Interviewer: The target is the bacterial biofilm growth-associated repressor: MTRPSSVRKARTQVLKAMAHPSRLLILETLAEGERCVCDLQKLVGSDLSTVSKHLSLMRRAGLLEDRRQGLQVFYRLRVPCVMSFFACVDAVRDEGPPVQLVVSRRRA

The starting binder is an antibody Fv: VH: QVQLQESGAGLVKPSETLSLTCGVAGGSISELPSSWIRQPPGKGLEWIGEIYPSGSTYYNPSLKSRVTISVDTSKSQFSLKLSSVTAADTAVYYCARGEYVDDTDTEMAYWGQGTLVTVSS VL: DIQMTQSPSILSASVGDRVTITCRASQSIGMNLAWYQQKPGKAPTLVIYDIDKLLSGVPSRFSGTESGTEFTLTISSLQPDDFATYYCQQDSDTSDTFGQGTKLEIK

Backbone model:
Amino acid sequence: MTRPSSVRKARTQVLKAMAHPSRLLILETLAEGERCVCDLQKLVGSDLSTVSKHLSLMRRAGLLEDRRQGLQVFYRLRVPCVMSFFACVDAVRDEGPPVQLVVSRRRA
Amino acid sequence: QVQLQESGAGLVKPSETLSLTCGVAGGSISELPSSWIRQPPGKGLEWIGEIYPSGSTYYNPSLKSRVTISVDTSKSQFSLKLSSVTAADTAVYYCARGEYVDDTDTEMAYWGQGTLVTVSS
Amino acid sequence: DIQMTQSPSILSASVGDRVTITCRASQSIGMNLAWYQQKPGKAPTLVIYDIDKLLSGVPSRFSGTESGTEFTLTISSLQPDDFATYYCQQDSDTSDTFGQGTKLEIK
């Protein structure tokens, strides 16, 4: 049985791991498929040590998985459902009717 | 400023129940868990279990058949009962509480000074 | 059940030394790893949480690192106040587990 404080701690760790523009970009990109570290470095436009730090943060939080293939390291999104959360976050800025969060999140 | 203090009998006879109370000074029972940990002389730390203000409890599987932790929020106290004790239960008993160690992260940061309980005839 | 294995059990060192203490988890624990310091007759005190975050007030000579399921506490220049017993701790979804401890002694 999961302890309540562990649940809130885990949520906090995951939310903090996402809270950076470069990490959000990486998550959006990996939602489309796995990428090697070299492609992610090009995407972010930062040095390898900075990108590796971002990837390590998200892996420790459970958002990403890595695998080695030869000399390359690939990352994939472990929980693609996080994209639905981003849709909810985007709705905060919507000017819609008061019921937008109840109705407007149609999957189609 | 929060301080924790263990109290209870320091000597318990075999087969009887060990009973301790932890008082919380400088604050009240937190929404975070309140815990008991023990340390046999010369040995390491063993987590016994924890309780939330709701009354929900979580116990070390090796001890759970003998452990009861309870909370009295009106008195800012929580307690431990460990039944059917043997000499193996001789230890320093600590109470501890979860606390925010920065603006978002929580850990078991407040500990009492500990109280030795000896199980002997 | 998650086991935490600490090494060494006893470490002898001199003031000014760089020392490392290792803790290995029996399975992945993510970033749920803390280090505690305990002096004789005293309660444990938190030093590091979430693998590498120093508790406020802890000297910067303390640091933490990880590689997979292996976690390391480092003291870069040992001070007299640092001689103590150190414990790693994991807090899983259901329970806490401590390592068996490393006693850091004056050489």

Where do they meet?

Designer: At the target's N-terminal residues, the following helix carrying Lys9, Gln13 and Lys16, and a helical patch around Arg59 and Arg60. All structures and outcomes here are computed predictions, not measurements. H: and L: mark the binder's heavy and light chains, each numbered sequentially, and target residues have no prefix. Each mutant builds on the incumbent, the best design so far.

Interviewer: Is H:Tyr52Arg with L:Asp96Pro likely to gain or lose affinity?

Designer: Likely to lose it. H:Tyr52 in CDR-H2 rests against Pro4 and hydrogen-bonds to Ser5, while L:Asp96 in CDR-L3 forms a salt bridge with Arg3. The mutant cannot be placed reliably. Extra positive charge may suit this basic site poorly, but neither mutation can be blamed alone.

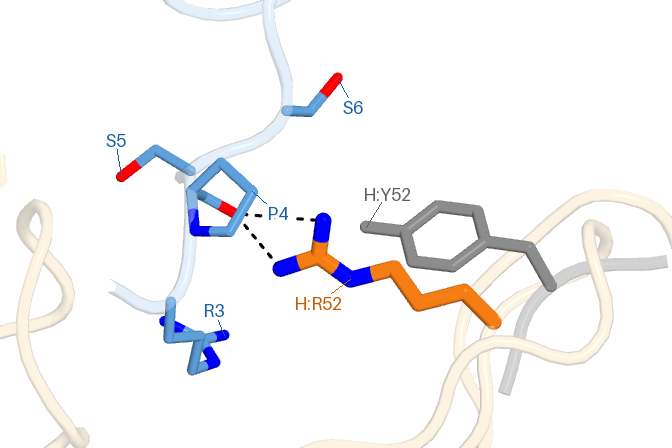
H:Tyr52Arg near Arg3, Pro4 and Ser5, with the old side chain gray, the new one orange and target residues blue. The close-ups each come from a single predicted structure, whose polar contacts are dashed; the text goes by what most predictions agree on, which may be fewer bonds.

Interviewer: Is binding better after H:Tyr58Trp, or not?

Designer: Better, yes, by prediction. This CDR-H2 tyrosine lies against Met1, Arg3 and Pro4. Tryptophan also reaches Thr2, so its broader ring probably covers the N-terminus better, although H:Pro33 leaves Ser5. This becomes the incumbent.

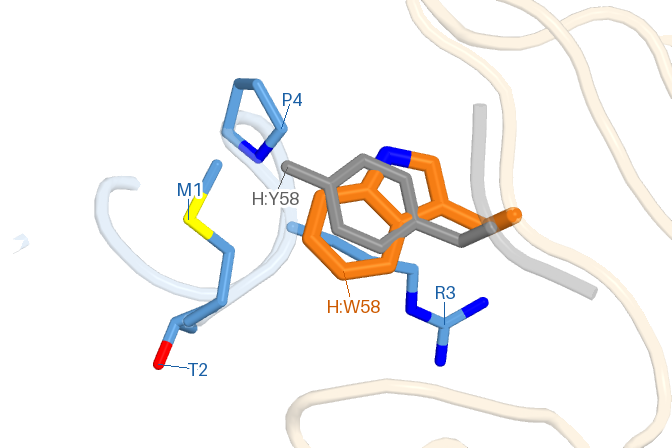
H:Tyr58Trp beside Met1, Thr2, Arg3 and Pro4.

Interviewer: Should H:Thr104Ser be considered a downgrade?

Designer: Yes, a predicted downgrade. The CDR-H3 threonine hydrogen-bonds to Lys16, which serine only grazes. The salt bridges from H:Asp105 to Lys16 and H:Glu107 to Lys9 also go, with H:Glu107 turning to Arg3. Threonine's methyl group may help hold the loop in position.

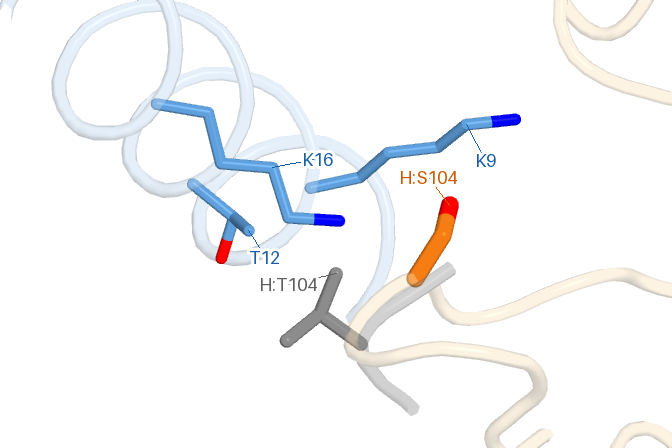
H:Thr104Ser with Lys9, Thr12 and Lys16.

Interviewer: What happens to binding with H:Thr104Asp and L:Asp93Tyr?

Designer: It likely goes down. H:Asp104 replaces the hydrogen bond to Lys16 with a salt bridge, but H:Asp105 loses its own. In CDR-L3, tyrosine extends the packing from Thr2 to Ser6 and Ala10. The neighboring acids may compete for one lysine, though the mutations' effects cannot be separated.

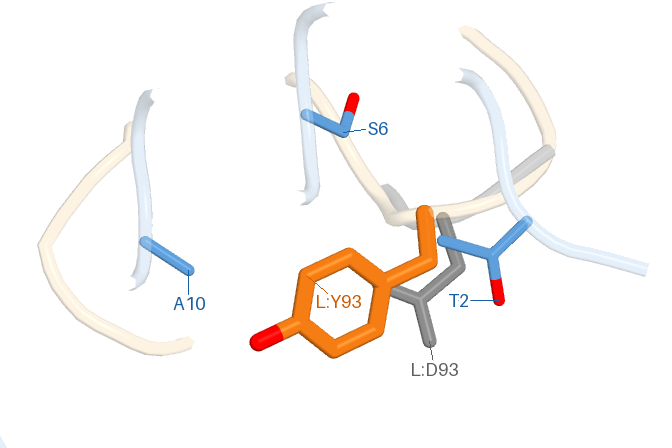
L:Asp93Tyr with Thr2, Ser6 and Ala10.

Interviewer: Would H:Leu32Tyr with L:Thr94Tyr gain or lose affinity?

Designer: It is likely to lose a great deal. H:Leu32 in CDR-H1 has no lasting target contact, and L:Thr94 in CDR-L3 only brushes Met1 and Arg3. Bulky rings might distort the loops, but there is no dependable structure to explain the loss.

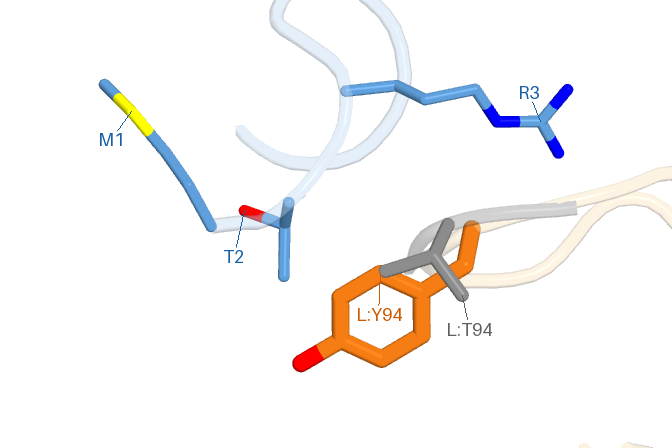
L:Thr94Tyr near Met1, Thr2 and Arg3.

Interviewer: Does H:Tyr52Phe improve binding, or not?

Designer: No, it's predicted to be worse. Phenylalanine still sits against Pro4 and Ser5, but the hydrogen bond to Ser5 disappears with the hydroxyl. That suggests a polar group matters here.

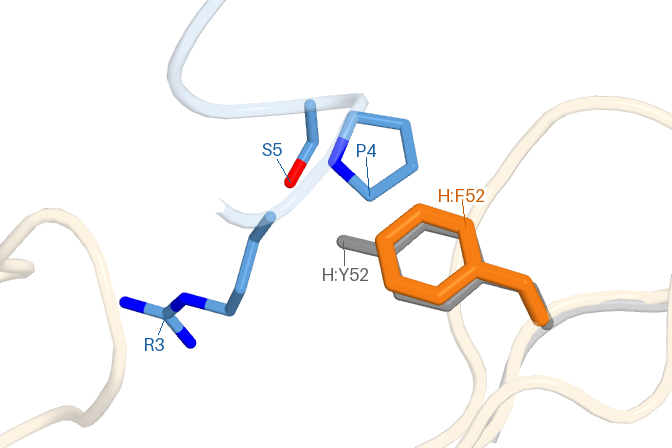
H:Tyr52Phe beside Arg3, Pro4 and Ser5.

Interviewer: Is H:Asp105Trp a step down from the incumbent?

Designer: Yes, a step down as modelled. This CDR-H3 position trades its salt bridge with Lys16 for packing and hydrogen bonds at Ser5 and Lys9. H:Asp103 picks up Lys16, but H:Thr104 releases it and H:Glu107 again leaves Lys9. The original polar network seems worth more than added bulk.

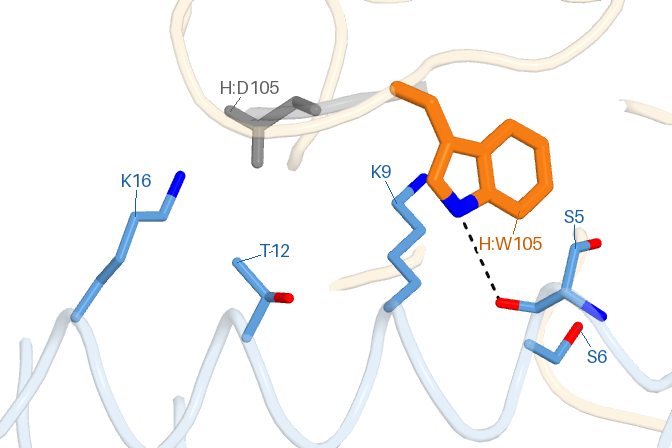
H:Asp105Trp with Ser5, Lys9 and Lys16.

Interviewer: What do L:Asp93Gly and L:Ser95Ala do to binding?

Designer: It likely stays put, so neither is kept. Glycine gives up packing against Thr2 but retains a backbone bond to Arg3. Position L:95 loses its backbone bond to Arg3 while L:Asp91 gains one, which may even things out.

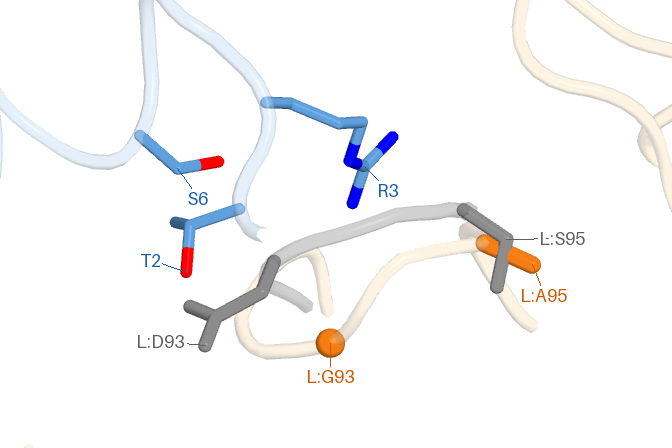
L:Asp93Gly and L:Ser95Ala with Thr2, Arg3 and Ser6.

Interviewer: Should we expect L:Met31Asp to gain or lose affinity?

Designer: Expect a large loss. This CDR-L1 methionine nestles against Gln13 and Arg60, and the mutant has no trustworthy placement. Even beside an arginine, a short acid apparently cannot replace a long, flexible, nonpolar side chain.

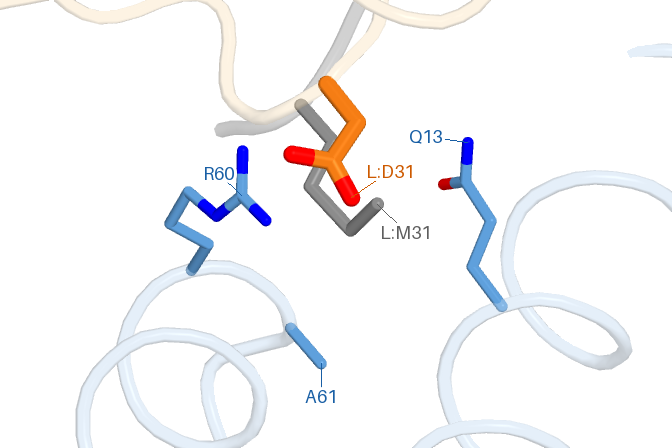
L:Met31Asp near Gln13, Arg60 and Ala61.

Interviewer: Is binding better after L:Asn32Thr with L:Thr94Trp?

Designer: No, it's computed to be worse. L:Asn32 in CDR-L1 hydrogen-bonds to Gln13, which threonine hardly reaches, although L:Asp50 takes up that partner. Tryptophan, like the threonine it replaces, only skims Met1 and Arg3. Either mutation could be responsible.

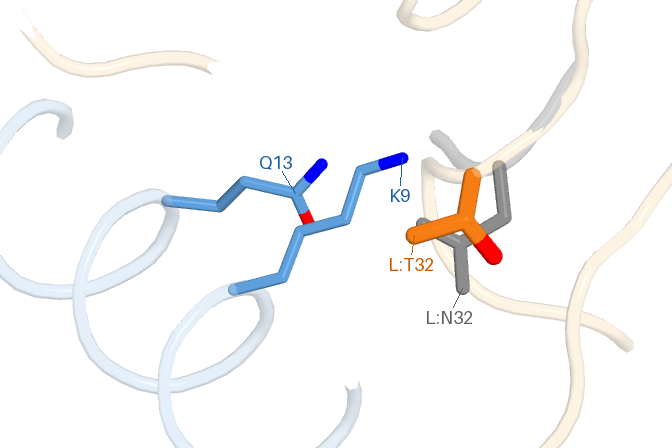
L:Asn32Thr with Lys9 and Gln13.

Interviewer: Would you call H:Tyr52Glu with L:Lys53Asn a downgrade?

Designer: No, a predicted upgrade, and both join the incumbent. Glutamate preserves the packing at Pro4 and Ser5 and the hydrogen bond to Ser5, and also bonds to that serine's backbone. In CDR-L2, asparagine makes no stable contact but removes a positive charge near Lys16. Better hydrogen bonding, less repulsion or both could explain the gain.

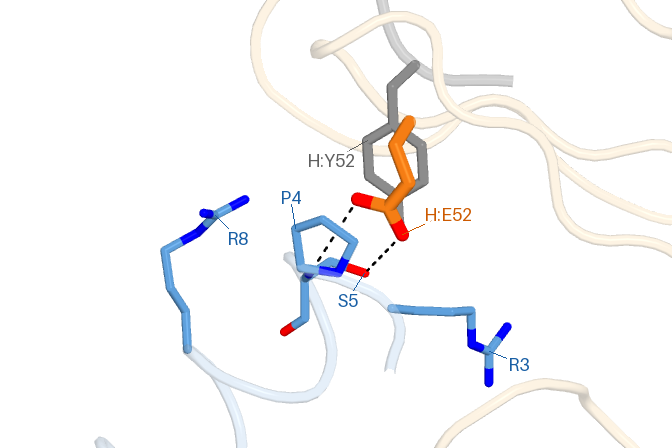
H:Tyr52Glu with Arg3, Pro4, Ser5 and Arg8.

Interviewer: Where does binding go with L:Asn32Ser and L:Asp93Gly?

Designer: It likely holds level, and the incumbent stays. Serine loses the hydrogen bond to Gln13, and glycine the contact with Thr2. New backbone bonds, from H:Thr106 to Lys9 and L:Asp91 to Arg3, may compensate.

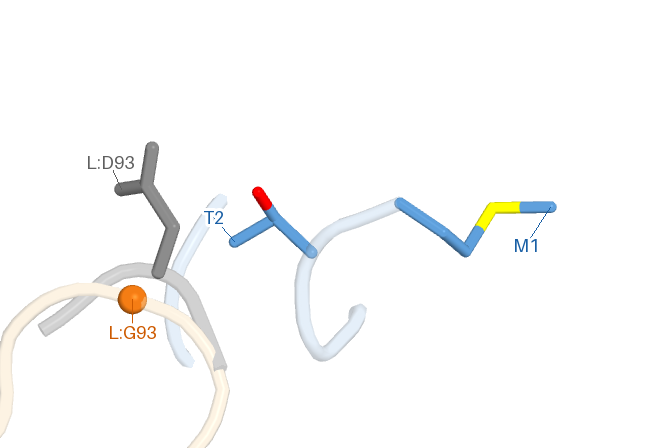
L:Asp93Gly near Met1 and Thr2.

Interviewer: Is affinity likely to rise or fall with H:Glu52Tyr and H:Trp58Tyr?

Designer: Likely to fall sharply. Restoring both tyrosines removes the bond to Ser5's backbone and the ring's contact with Thr2. L:Asn53 is still present, so the CDR-H2 pair appears to matter greatly in its own right.

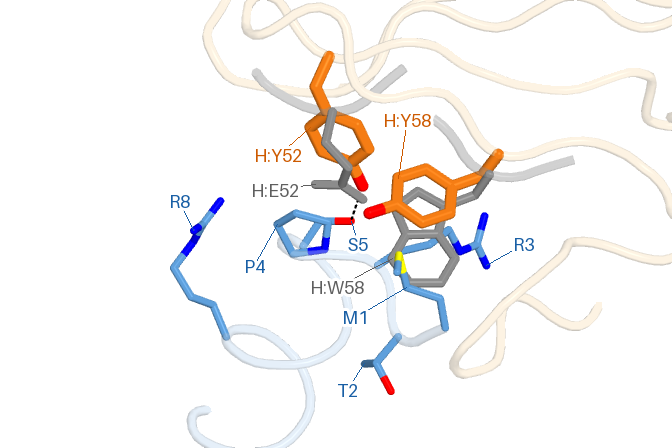
H:Trp58Tyr and H:Glu52Tyr along Met1 through Ser5, with Arg8.

Interviewer: Is binding better with L:Asn32Thr alone?

Designer: No, the prediction is worse. The Gln13 hydrogen bond goes, and H:Glu52 and H:Trp58 lose packing against Ser5 and Pro4 respectively. Serine also loses that bond yet is tolerated alongside L:Asp93Gly, so threonine's branched shape may be part of the cost.

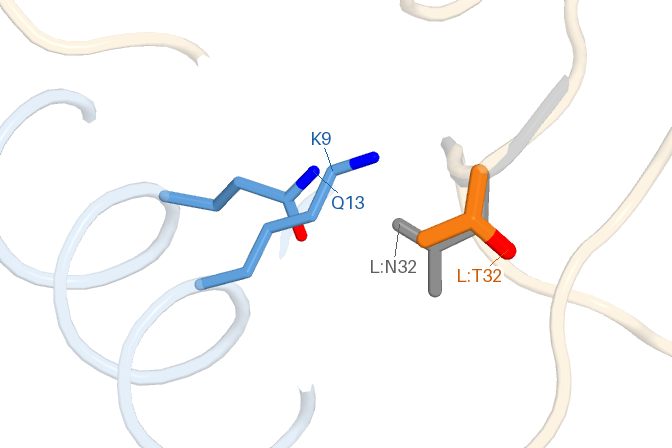
L:Asn32Thr beside Lys9 and Gln13.

Interviewer: Does H:Gly98Thr with L:Asp93Gly count as a downgrade?

Designer: No, a computed upgrade, and both are carried forward. Position H:98 in CDR-H3 has no persistent target contact before or after. L:Gly93 again lets go of Thr2, and L:Asp91 replaces L:Ser92 in bonding to Arg3. These contacts don't explain the gain. Since the earlier glycine pairings are neutral, threonine may be steadying CDR-H3, but no mutant isolates it.

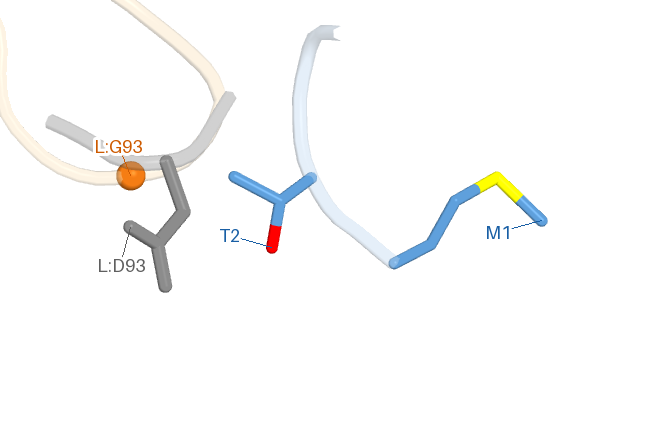
L:Asp93Gly with Met1 and Thr2.

Interviewer: What happens to binding with L:Gly93Leu?

Designer: It likely stays where it is, so glycine remains. Leucine adds packing against Thr2, Ser6 and Val7, and its backbone still bonds to Arg3. Extra side-chain contact here seems to buy little.

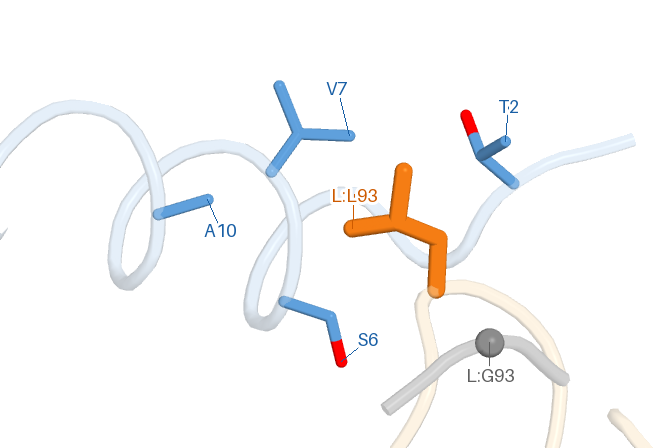
L:Gly93Leu with Thr2, Ser6, Val7 and Ala10.

Interviewer: Does L:Ser92Gln stand to gain or lose affinity?

Designer: Likely neither; affinity probably holds. Both side chains at this CDR-L3 position only graze Arg3, so the longer amide finds no evident partner. The incumbent is unchanged.

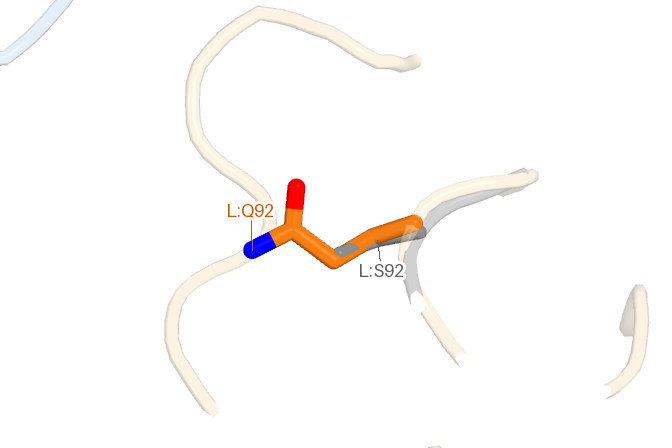
L:Ser92Gln, with no target residue close enough to draw.

Interviewer: Is binding better after L:Asn32Arg and L:Asp52Arg, or not?

Designer: It's predicted to be far worse. L:Arg32 abandons the hydrogen bond to Gln13 and lies against Lys9. In CDR-L2, a salt bridge with Arg60 gives way to arginine facing arginine. H:Glu107 also loses Lys9. Repulsion is the plausible cause, though each mutation's share is unknown.

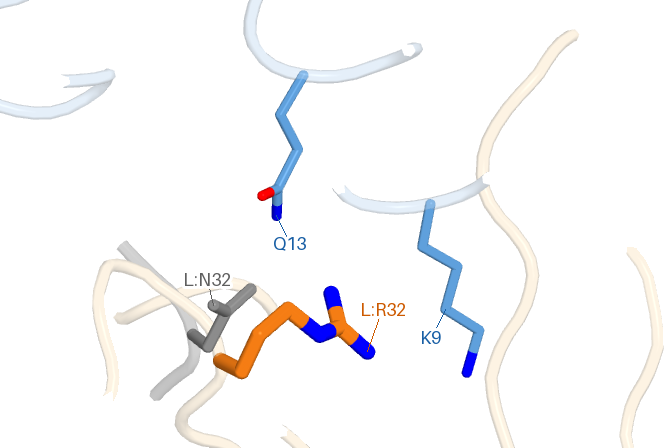
L:Asn32Arg with Lys9 and Gln13.

Interviewer: Which design comes out best overall?

Designer: The one carrying H:Tyr52Glu, H:Tyr58Trp, H:Gly98Thr, L:Lys53Asn and L:Asp93Gly: VH: QVQLQESGAGLVKPSETLSLTCGVAGGSISELPSSWIRQPPGKGLEWIGEIEPSGSTWYNPSLKSRVTISVDTSKSQFSLKLSSVTAADTAVYYCARTEYVDDTDTEMAYWGQGTLVTVSS VL: DIQMTQSPSILSASVGDRVTITCRASQSIGMNLAWYQQKPGKAPTLVIYDIDNLLSGVPSRFSGTESGTEFTLTISSLQPDDFATYYCQQDSGTSDTFGQGTKLEIK

It is predicted to bind far better than the start, with moderate confidence in its interface.

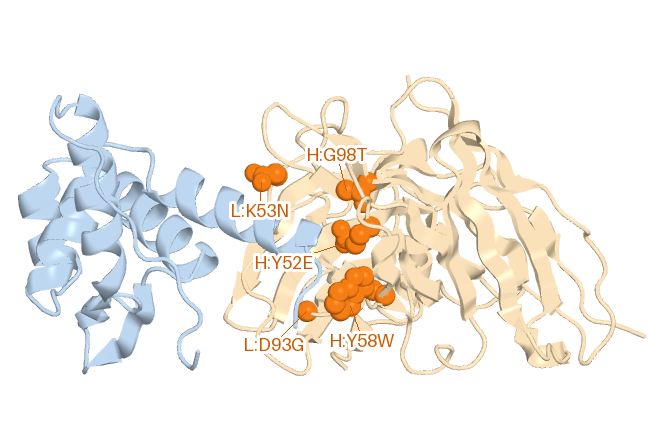
The whole final complex, with the target pale blue, the binder pale orange and side chains that differ from the start as orange spheres.

Interviewer: What does this target want from a binder?

Designer: The predictions favor a broad aromatic ring at H:58 covering Met1 through Pro4, and a side chain at H:52, such as glutamate, that both packs and hydrogen-bonds at Ser5. Around them, acids meet the target's basic residues: H:Glu50 and L:Asp96 at Arg3; H:Glu107, L:Asp50 and L:Asp91 at Lys9; H:Asp105 at Lys16; and L:Asp52 and the framework's L:Glu66 at Arg60.

They also favor keeping threonine at H:104, methionine at L:31 and a small polar residue such as asparagine at L:32. Position L:93 seems to work mainly through its backbone, while threonine at H:98 may help indirectly.

They disfavor positive charges facing the target's lysines and arginines, and the mutants with new aromatic rings in CDR-H3 or CDR-L3 all fare worse. Acids need careful placement too, since one that removes useful packing or crowds another acid can lower predicted affinity even against this basic surface.